The target is a DUF6884 domain-containing protein from Halobacteria.

Target sequence: MSSLLVQACSKSKNEPGEAIPALELYSGYFFNIIKKSMREELFDEEMDICILSAEHGLIESDTKIEWYDNRMNAERAVELAPRVQTQLRETVSETYDEVIINVGGTYRLALEGISDAVDAKVYYIEGEGIGHKGHILKRVVRGEREPLTEAPI

Starting binder sequence: SPKEIMRELRKLADKVAEEEDFSEESLEKLQTFIREHLNDEVVEVLKERSSSARAAENYETVLKKMLEAESIEDLLDAVFEFLNLYPPVQ

Computed backbone of the complex, before any changes:
């Protein structure tokens, strides 16, 4: 079973002075969870990550990017939506059995209608605050799926 | 009360994580709150409310992780693990 995690970028970023893989650039709470799971060799081997960036749209986690200061807003999210949905449809097509979405707030606008647009099963990580979402994310990236059981109807 | 303490801990930890304030000051502030408020009496109440001896034992284990954390990243991981042991009360 192959899974795709769609993770919104963070405002906190490392400042390496050169282009580095996107996963390494972002240093927010959710990225710390993901990277810790990878460092501990507990990350789900069947899961790939793509990142939703206000600057770059949808990118692969190993895409080298430079530091930037561009915060998502509603107008930008709406502008990106057609491109992001096309990118996701093409990325998911026949490759992934499920798509797991961990984005919130304004970033959701770029993904409206995505469950009808892709042929994989779509799940959202939902919680009462960032800590709850992070706990669910931690379990999911480590191969657990029971935290998502109530979402996929 | 234990309920209020857990609610305040969640609020403080969520704020640190959302604001991405990963400073030494945030670490010390959050650990000070834990030391001052999650005393033996409070922890025993939480253990009494737990559904099993294993769940009750988990409170002690995770509390130790919180107090021994040397980075805000490790502290937040332990705090949210601790809060997950405490289900919402109806």
């Amino acid at each position: 079973m192959s899974s795709l995690l769609v993770q919104a970028c963070s405002k906190s970023k490392n400042e390496p002075g050169e282009a580095i893989p996107a996963l390494e650039l972002y240093s927010g709470y959710f990225f710390n969870i993901i990277k810790k799971s990878m460092r501990e060799e507990l990350f789900d081997e069947e899961m790939d990550i793509c990142i939703l960036s206000a600057e770059h749209g949808l990118i692969e986690s190993d895409t080298k990017i430079e530091w930037y200061d561009n915060r998502m807003n509603a107008e930008r999210a709406v502008e990106l939506a057609p491109r992001v949905q096309t990118q996701l449809r093409e990325t998911v097509s026949e490759t992934y059995d499920e798509v797991i979405i961990n984005v919130g707030g304004t970033y959701r606008l770029a993904l409206e209608g995505i469950s009808d647009a892709v042929d994989a099963k779509v799940y959202y990580i939902e919680g009462e605050g960032i800590g709850h979402k992070g706990h669910i994310l931690k379990r999911v990236v480590r191969g657990e799926r029971e935290p998502l059981t109530e979402a996929p109807i | 009360s234990p309920k209020e303490i857990m609610r305040e801990l969640r609020k403080l930890a969520d704020k640190v994580a959302e604001e991405e304030d990963f400073s030494e000051e945030s670490l010390e502030k959050l650990q000070t709150f834990i030391r001052e408020h999650l005393n033996d009496e409070v922890v025993e109440v939480l253990k009494e409310r737990s559904s099993s001896a294993r769940a009750a034992e988990n409170y002690e284990t995770v509390l130790k992780k919180m107090l021994e954390a040397e980075s805000i990243e490790d502290l937040l991981d332990a705090v949210f693990e601790f809060l997950n042991l405490y289900p919402p009360v109806q």

All structures and binding effects described here are computed predictions, and none has been measured.

## Design 1: E73L+E81G

Both changes lie in helix 5 of the binder, where Glu73 rests against the target's Asn32 and Glu81 has no lasting target contact. Under E73L+E81G, interaction with the target is predicted to be favoured, and this design becomes the baseline. Leu73 still meets Asn32, while Gly81 makes no steady contact. A nonpolar side chain may be cheaper to bury at position 73 than a carboxylate, although either change could be responsible.

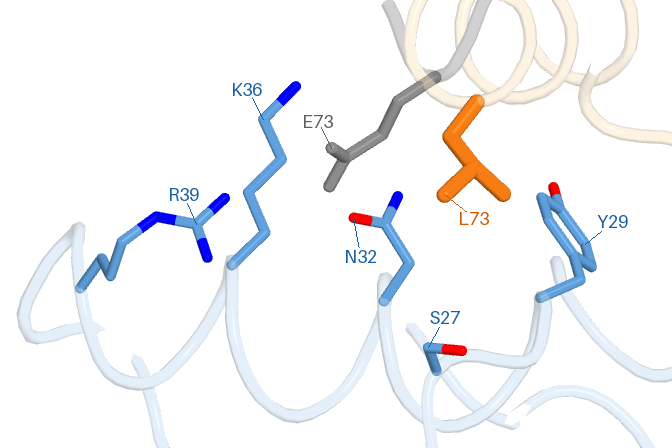
E73L beside target Tyr29, Asn32 and Lys36, with the old side chain in gray, the new one in orange and target residues in blue. These views use one predicted model apiece and draw its polar contacts as dashes; the text follows the consensus of the predictions, so the two can differ.

## Design 2: A17S+E18P

In binder helix 1, Ala17 touches the target's Tyr29 and Ile130, and Glu18 also lies against Ile130. In summary, A17S+E18P is a large predicted setback. No reliable bound arrangement emerges, so new contacts cannot be assigned. Proline probably disturbs the helix, and serine may be too polar for this hydrophobic patch.

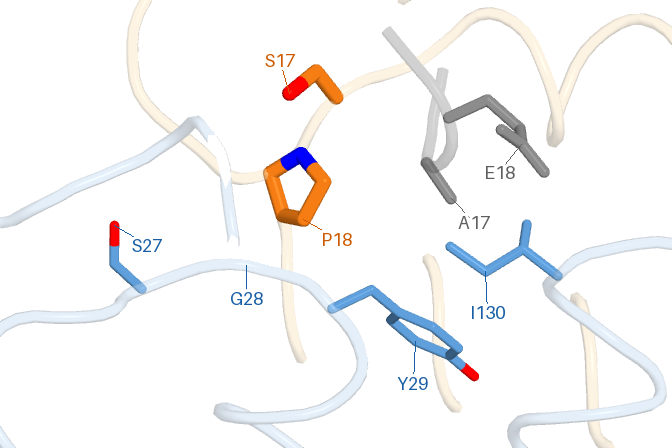
A17S+E18P laid onto the earlier design's pose, near target Tyr29 and Ile130.

## Design 3: E20R+F22M

In the binder loop after helix 1, Glu20 contacts the target's Lys11 and Ser12, hydrogen bonding to the latter's backbone, while Phe22 lies against target Gly28. Predicted binding by E20R+F22M trails far behind the baseline. Arg20 reaches Ser12 and Gly28 without that bond, Met22 loses steady contact, and binder Asp77 gives up its salt bridge to target Lys36. The loop may need its hydrogen bond acceptor, its aromatic ring, or both.

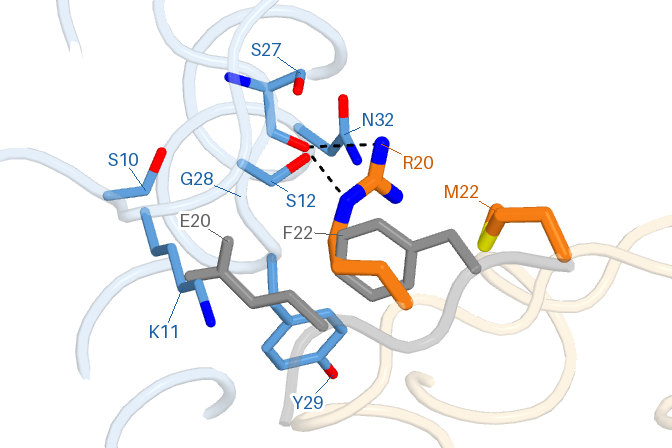
E20R+F22M with target Lys11, Ser12, Gly28 and Tyr29.

## Design 4: D14S+L76Y

The binder's Asp14, in helix 1, touches target Ile130 and hydrogen bonds to the backbone of target Gly131. Leu76, in helix 5, sits against target Tyr29. Owing to D14S+L76Y, the modelled complex weakens sharply and has no dependable geometry. Serine may be too short to keep the bond, or the bulkier tyrosine may crowd Tyr29.

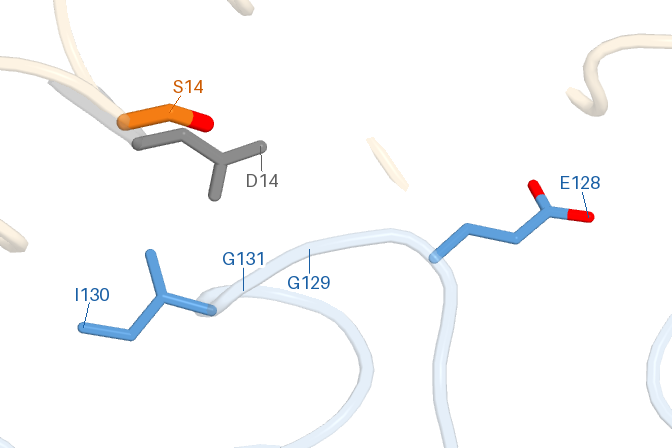
D14S beside the target segment from Glu128 to Gly131.

## Design 5: E18W+E20W+F22H+L73N

All four binder positions touch the target: Glu18 at Ile130, Glu20 at Lys11 and Ser12, Phe22 at Gly28, and Leu73 at Asn32. Given E18W+E20W+F22H+L73N, the design is expected to fall far short of the baseline. Its placement on the target is uncertain. Two bulky tryptophans could obstruct docking, but their effect cannot be separated from the added polarity at positions 22 and 73.

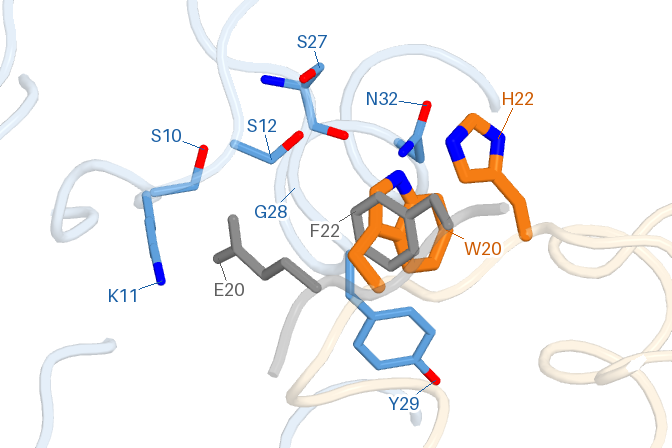
E20W+F22H with target Lys11, Ser12, Gly28 and Tyr29.

## Design 6: L12E+F22Y+I72M+L73D

Binder Phe22 and Leu73 meet the target's Gly28 and Asn32, respectively, whereas Leu12 in helix 1 and Ile72 in helix 5 have no steady partner. Under L12E+F22Y+I72M+L73D, the interaction is predicted to be disfavoured. Tyr22 hydrogen bonds to the backbone of target Tyr29, and Asp73 to Asn32. These new bonds may not repay the cost of stripping water from polar groups, and Glu12 could also unsettle the binder's fold.

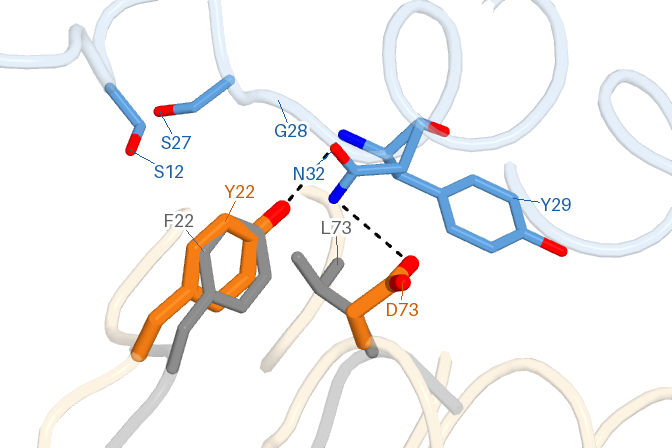
F22Y+L73D near target Gly28, Tyr29 and Asn32.

## Design 7: F22N+L76Q

Amides replace two hydrophobic binder residues, Phe22 beside target Gly28 and Leu76 beside target Tyr29. Overall, F22N+L76Q is a predicted setback. Gln76 stays against Tyr29, but Asn22 disengages, binder Phe80 leaves Tyr29, and the salt bridge from binder Asp77 to target Lys36 disappears. The surface around Tyr29 seems to prefer nonpolar cover.

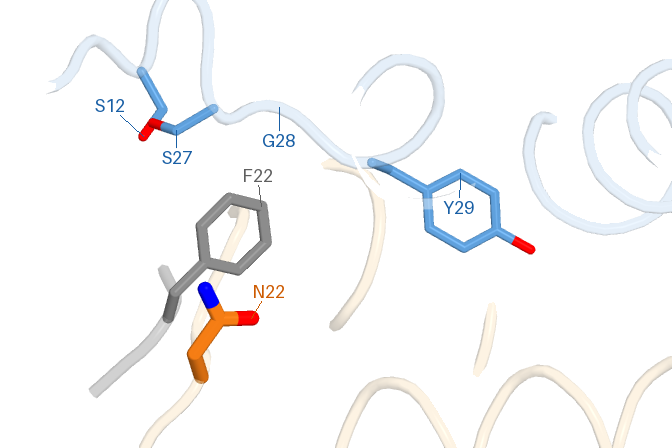
F22N with target Ser12, Ser27, Gly28 and Tyr29.

## Design 8: S71D+N84D

Binder Ser71, in the loop before helix 5, has no stable contact, while Asn84, within that helix, hydrogen bonds to target His135. Computed binding by S71D+N84D surpasses that of the baseline, and both changes are carried forward. Asp71 forms a salt bridge with target Lys36, whereas Asp84 only brushes target His132 and His135. Binder Glu20 trades its bond to the target's Ser12 backbone for bonds to the Ser12 side chain and Tyr29 backbone, and binder Asp14 and Ala17 leave target Ile130. The new charge pair is a plausible source of the gain, though neither change is tested alone.

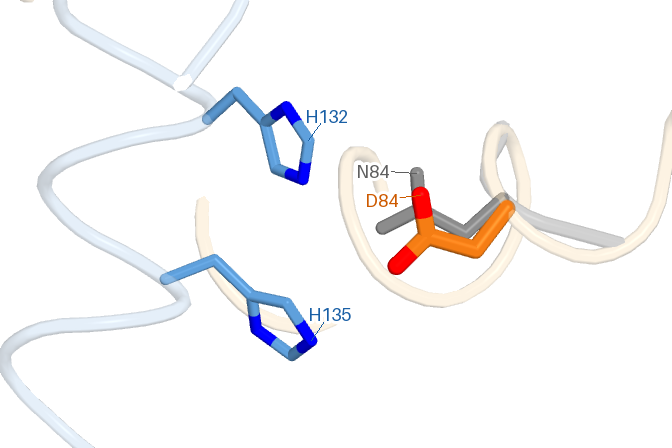
N84D beside target His132 and His135, with the old binder laid onto the new pose.

## Design 9: S52N+L73F

Binder Leu73 now nestles among the target's Tyr29, Asn32 and Lys36, and the loop residue Ser52 has no regular contact. With S52N+L73F, the modelled complex stays about as strong as before, and the baseline is retained. Phe73 touches the same residues as leucine, and Asn52 remains unengaged. Position 73 appears to accept either an aliphatic or an aromatic hydrophobic group.

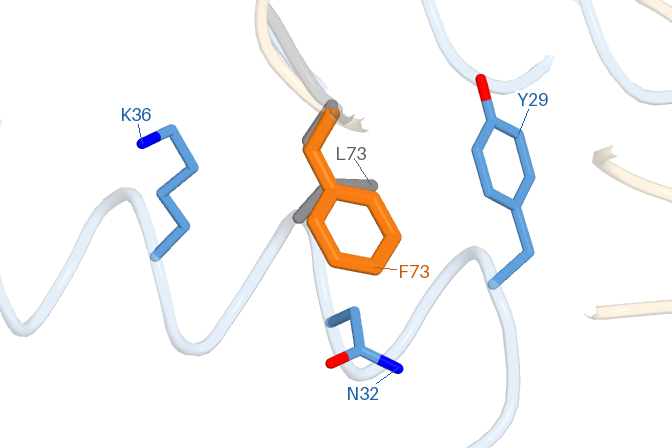
L73F among target Tyr29, Asn32 and Lys36.

## Design 10: R10N+D14M+E18I+D71E

In binder helix 1, Arg10 grazes target Glu128 and His132, Asp14 bonds to the target's Gly131 backbone, and Glu18 touches target Ile130. Binder Asp71 pairs with target Lys36. Given R10N+D14M+E18I+D71E, the design is expected to bind less well than the baseline. Asn10 loses contact, Met14 lies against target Gly129 and Ile130 without the bond, and Ile18 stays on Ile130. Glu71 keeps the salt bridge but comes close to target Glu40, and binder Glu20 loses its bond to target Tyr29. Both charge repulsion and the missing hydrogen bonds may contribute.

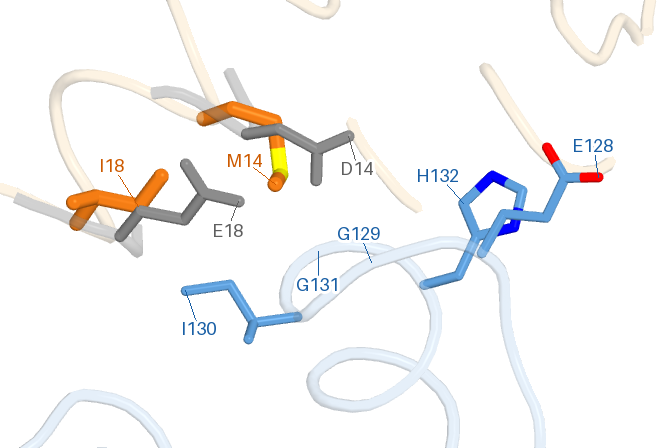
D14M+E18I along the target segment from Glu128 to His132.

## Design 11: F22Y+R54K+L73E+G81E

Binder Phe22 and Leu73 both touch the target's Tyr29 and Asn32, with Leu73 also reaching its Lys36. Gly81 skims target His135, and Arg54 in helix 4 has no steady partner. Taken together, F22Y+R54K+L73E+G81E is a large predicted setback. Tyr22, Glu73 and Glu81 make only glancing contacts, Lys54 makes none, and binder Asp77 loses its backbone hydrogen bond to His135. Because this design reverses both changes of design 1, it fits a preference for a nonpolar residue at position 73 without proving it.

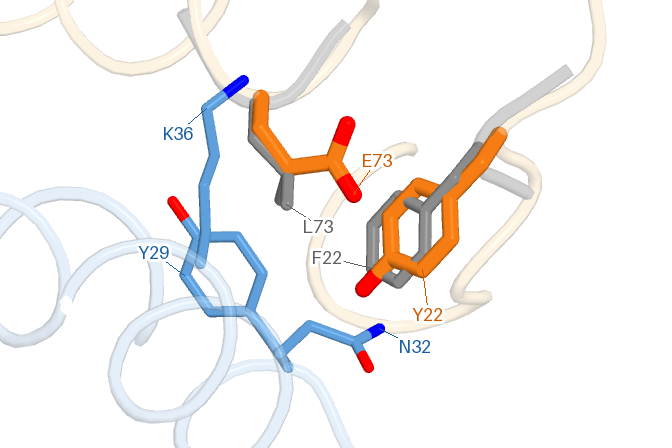
F22Y+L73E with target Tyr29, Asn32 and Lys36.

## Design 12: L46M+K47V+F80Y+Y86F

Phe80, in binder helix 5, lies across the target's Gly131, His132 and His135. Leu46 and Lys47 in helix 3 and the loop residue Tyr86 have no persistent target contacts. Under L46M+K47V+F80Y+Y86F, the interaction is predicted to be favoured, and all four changes enter the baseline. Tyr80 keeps the same partners, and the other three remain unengaged. Binder Asp84 gains a hydrogen bond to His132 and binder Glu20 settles against target Tyr29, while binder Asp14 loses its bond to Gly131. A subtle reseating may explain the gain, but the contacts do not reveal which change causes it.

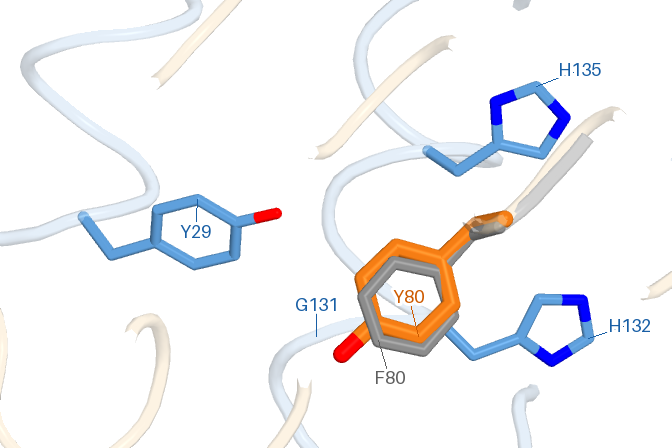
F80Y with target Tyr29, Gly131, His132 and His135.

## Design 13: A17S+L73K+D77N+Y80R

Binder Ala17 touches target Tyr29, Leu73 spans target Tyr29, Asn32 and Lys36, and Tyr80 covers target Gly131, His132 and His135. Asp77 hydrogen bonds to His135 and forms a salt bridge with target Lys138. In sum, A17S+L73K+D77N+Y80R is a severe predicted setback, with no trustworthy bound structure. Removing an acid and adding two positive charges probably suits this lysine-bearing surface poorly.

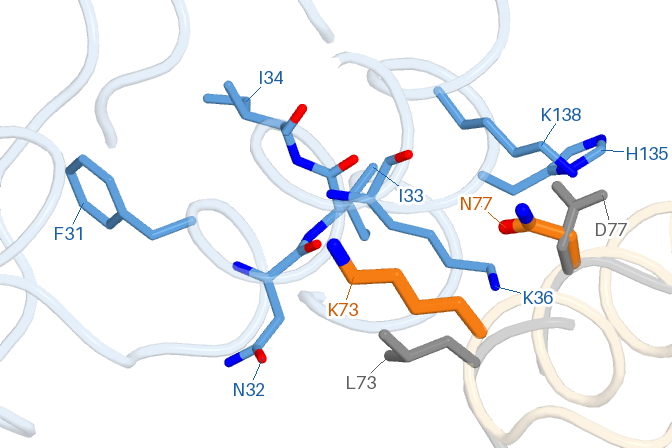
L73K+D77N laid onto the earlier design's pose, near target Asn32, Lys36, His135 and Lys138.

## Design 14: K11R+V45A

Neither Lys11 in binder helix 1 nor Val45 in helix 3 touches the target consistently. Predicted binding by K11R+V45A resembles that of the baseline, which stays in place. Arg11 and Ala45 also lack steady contacts, suggesting that modest changes at these positions are tolerated.

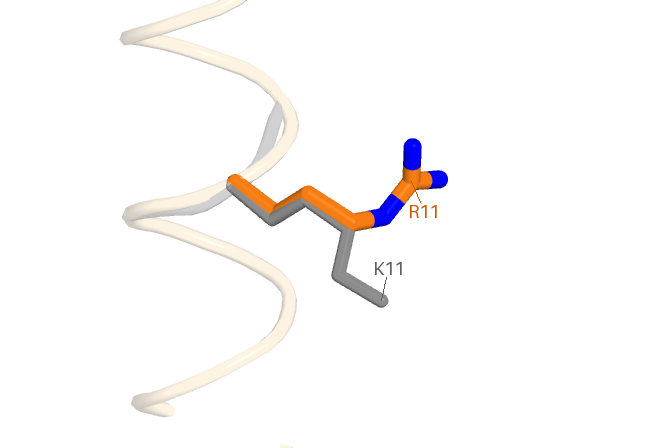
K11R, with no target residue close enough to be drawn.

## Design 15: E20L+L76Q

Binder Glu20 lies against the target's Gly28 and Tyr29 and hydrogen bonds to the Tyr29 backbone, while Leu76 also touches Tyr29. Owing to E20L+L76Q, the complex is predicted to weaken greatly. Leu20 keeps both neighbours, but its side chain cannot form the bond. Gln76 adds a hydrogen bond to Tyr29 and binder Ala17 regains target Ile130, yet binder Asp84 loses its bond to target His132. The placement of polarity seems to matter, with an acceptor suiting position 20 and, as design 7 also suggests, a hydrocarbon suiting position 76.

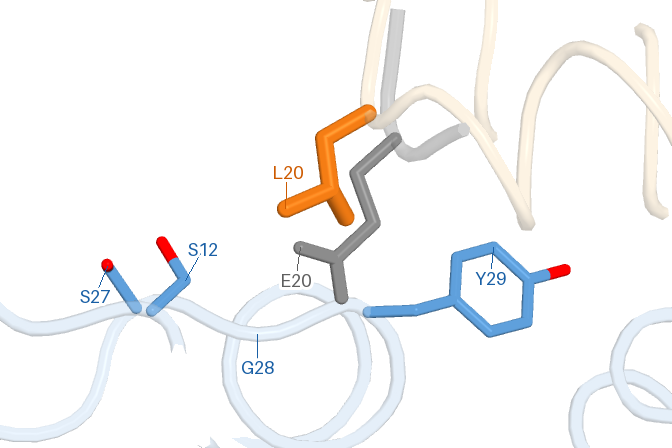
E20L beside target Ser12, Ser27, Gly28 and Tyr29.

## Design 16: A17M+D74E

Binder Ala17 abuts target Tyr29, and Asp74 in helix 5 pairs with target Lys36 while lying near target Glu40. Given A17M+D74E, binding is expected to fall well short of the baseline, and the binder cannot be placed reliably. Methionine may overfill the space that alanine occupies, or the longer acid may sit poorly between Lys36 and Glu40.

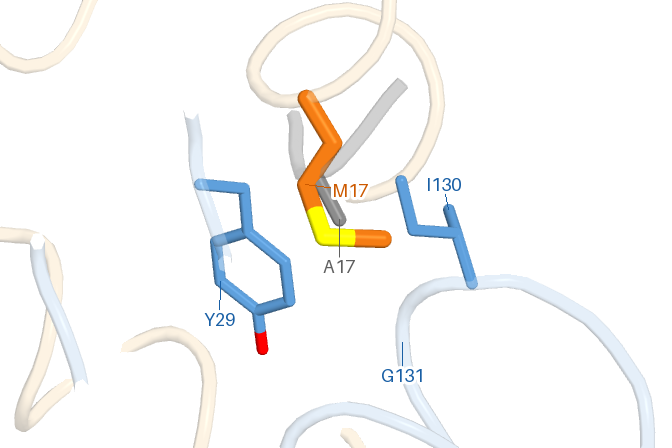
A17M with target Tyr29, Ile130 and Gly131.

## Design 17: K3L+P88A

Lys3 in helix 1 and Pro88 in the terminal loop lie near the ends of the binder chain, without stable target contacts. Under K3L+P88A, the interaction is predicted to be essentially unaffected, and the changes are not kept. Neither Leu3 nor Ala88 engages the target, which probably explains the neutral result.

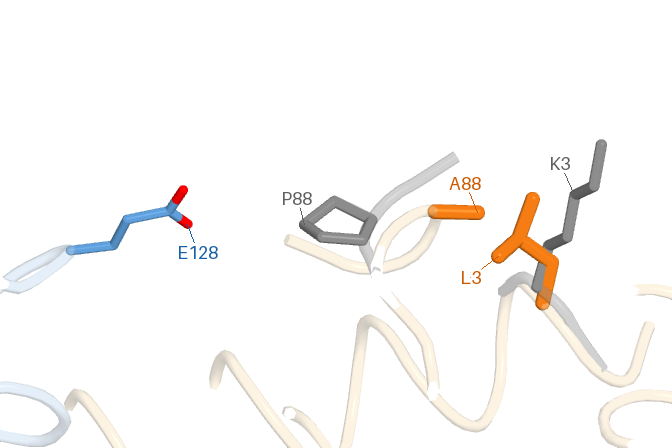
K3L+P88A with target Glu128.

## The resulting binder and the target's preferences

Design 12 is the best overall. It carries L46M+K47V+S71D+E73L+F80Y+E81G+N84D+Y86F, has a confidently modelled interface, and is predicted to bind far better than the starting binder.

Final binder sequence: SPKEIMRELRKLADKVAEEEDFSEESLEKLQTFIREHLNDEVVEVMVERSSSARAAENYETVLKKMLEAEDILDLLDAVYGFLDLFPPVQ

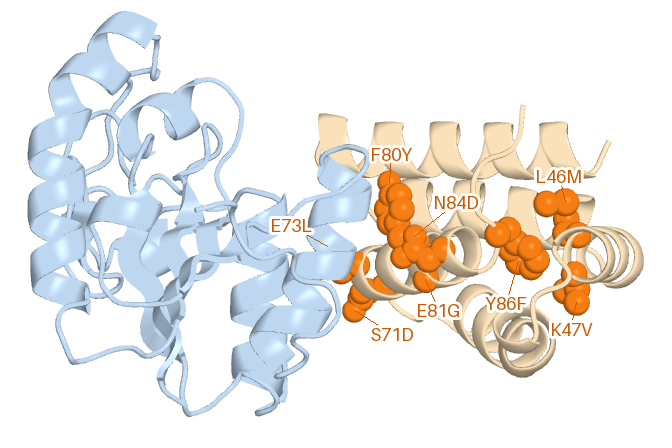
The whole final complex, with the target in pale blue, the binder in pale orange and side chains that differ from the start as orange spheres.

The predictions favour a binder that surrounds the target's Tyr29 with nonpolar side chains: a small alanine at position 17, phenylalanine at 22, leucine at 76, and leucine or phenylalanine at 73. Next to this cluster, they favour glutamate at 20 to accept a hydrogen bond from the Tyr29 backbone, and an aromatic ring at 80 to cover the target's Gly131, His132 and His135.

Short acidic side chains in and just before helix 5 complete most of the modelled interface. Binder Asp71 and Asp74 pair with target Lys36, Asp77 engages target His135 and Lys138, and Asp84 bonds to target His132. From helix 1, binder Arg10 adds a salt bridge to target Glu128.

The predictions disfavour polar replacements around the target's Tyr29, even those that add a hydrogen bond, as well as positive charges at binder positions 20, 73 and 80. Designs with proline in helix 1, a larger residue at 17, or longer acids at 71 or 74 near the target's Glu40 also fare poorly. Since every design combines several changes, each of these single-position preferences remains an inference.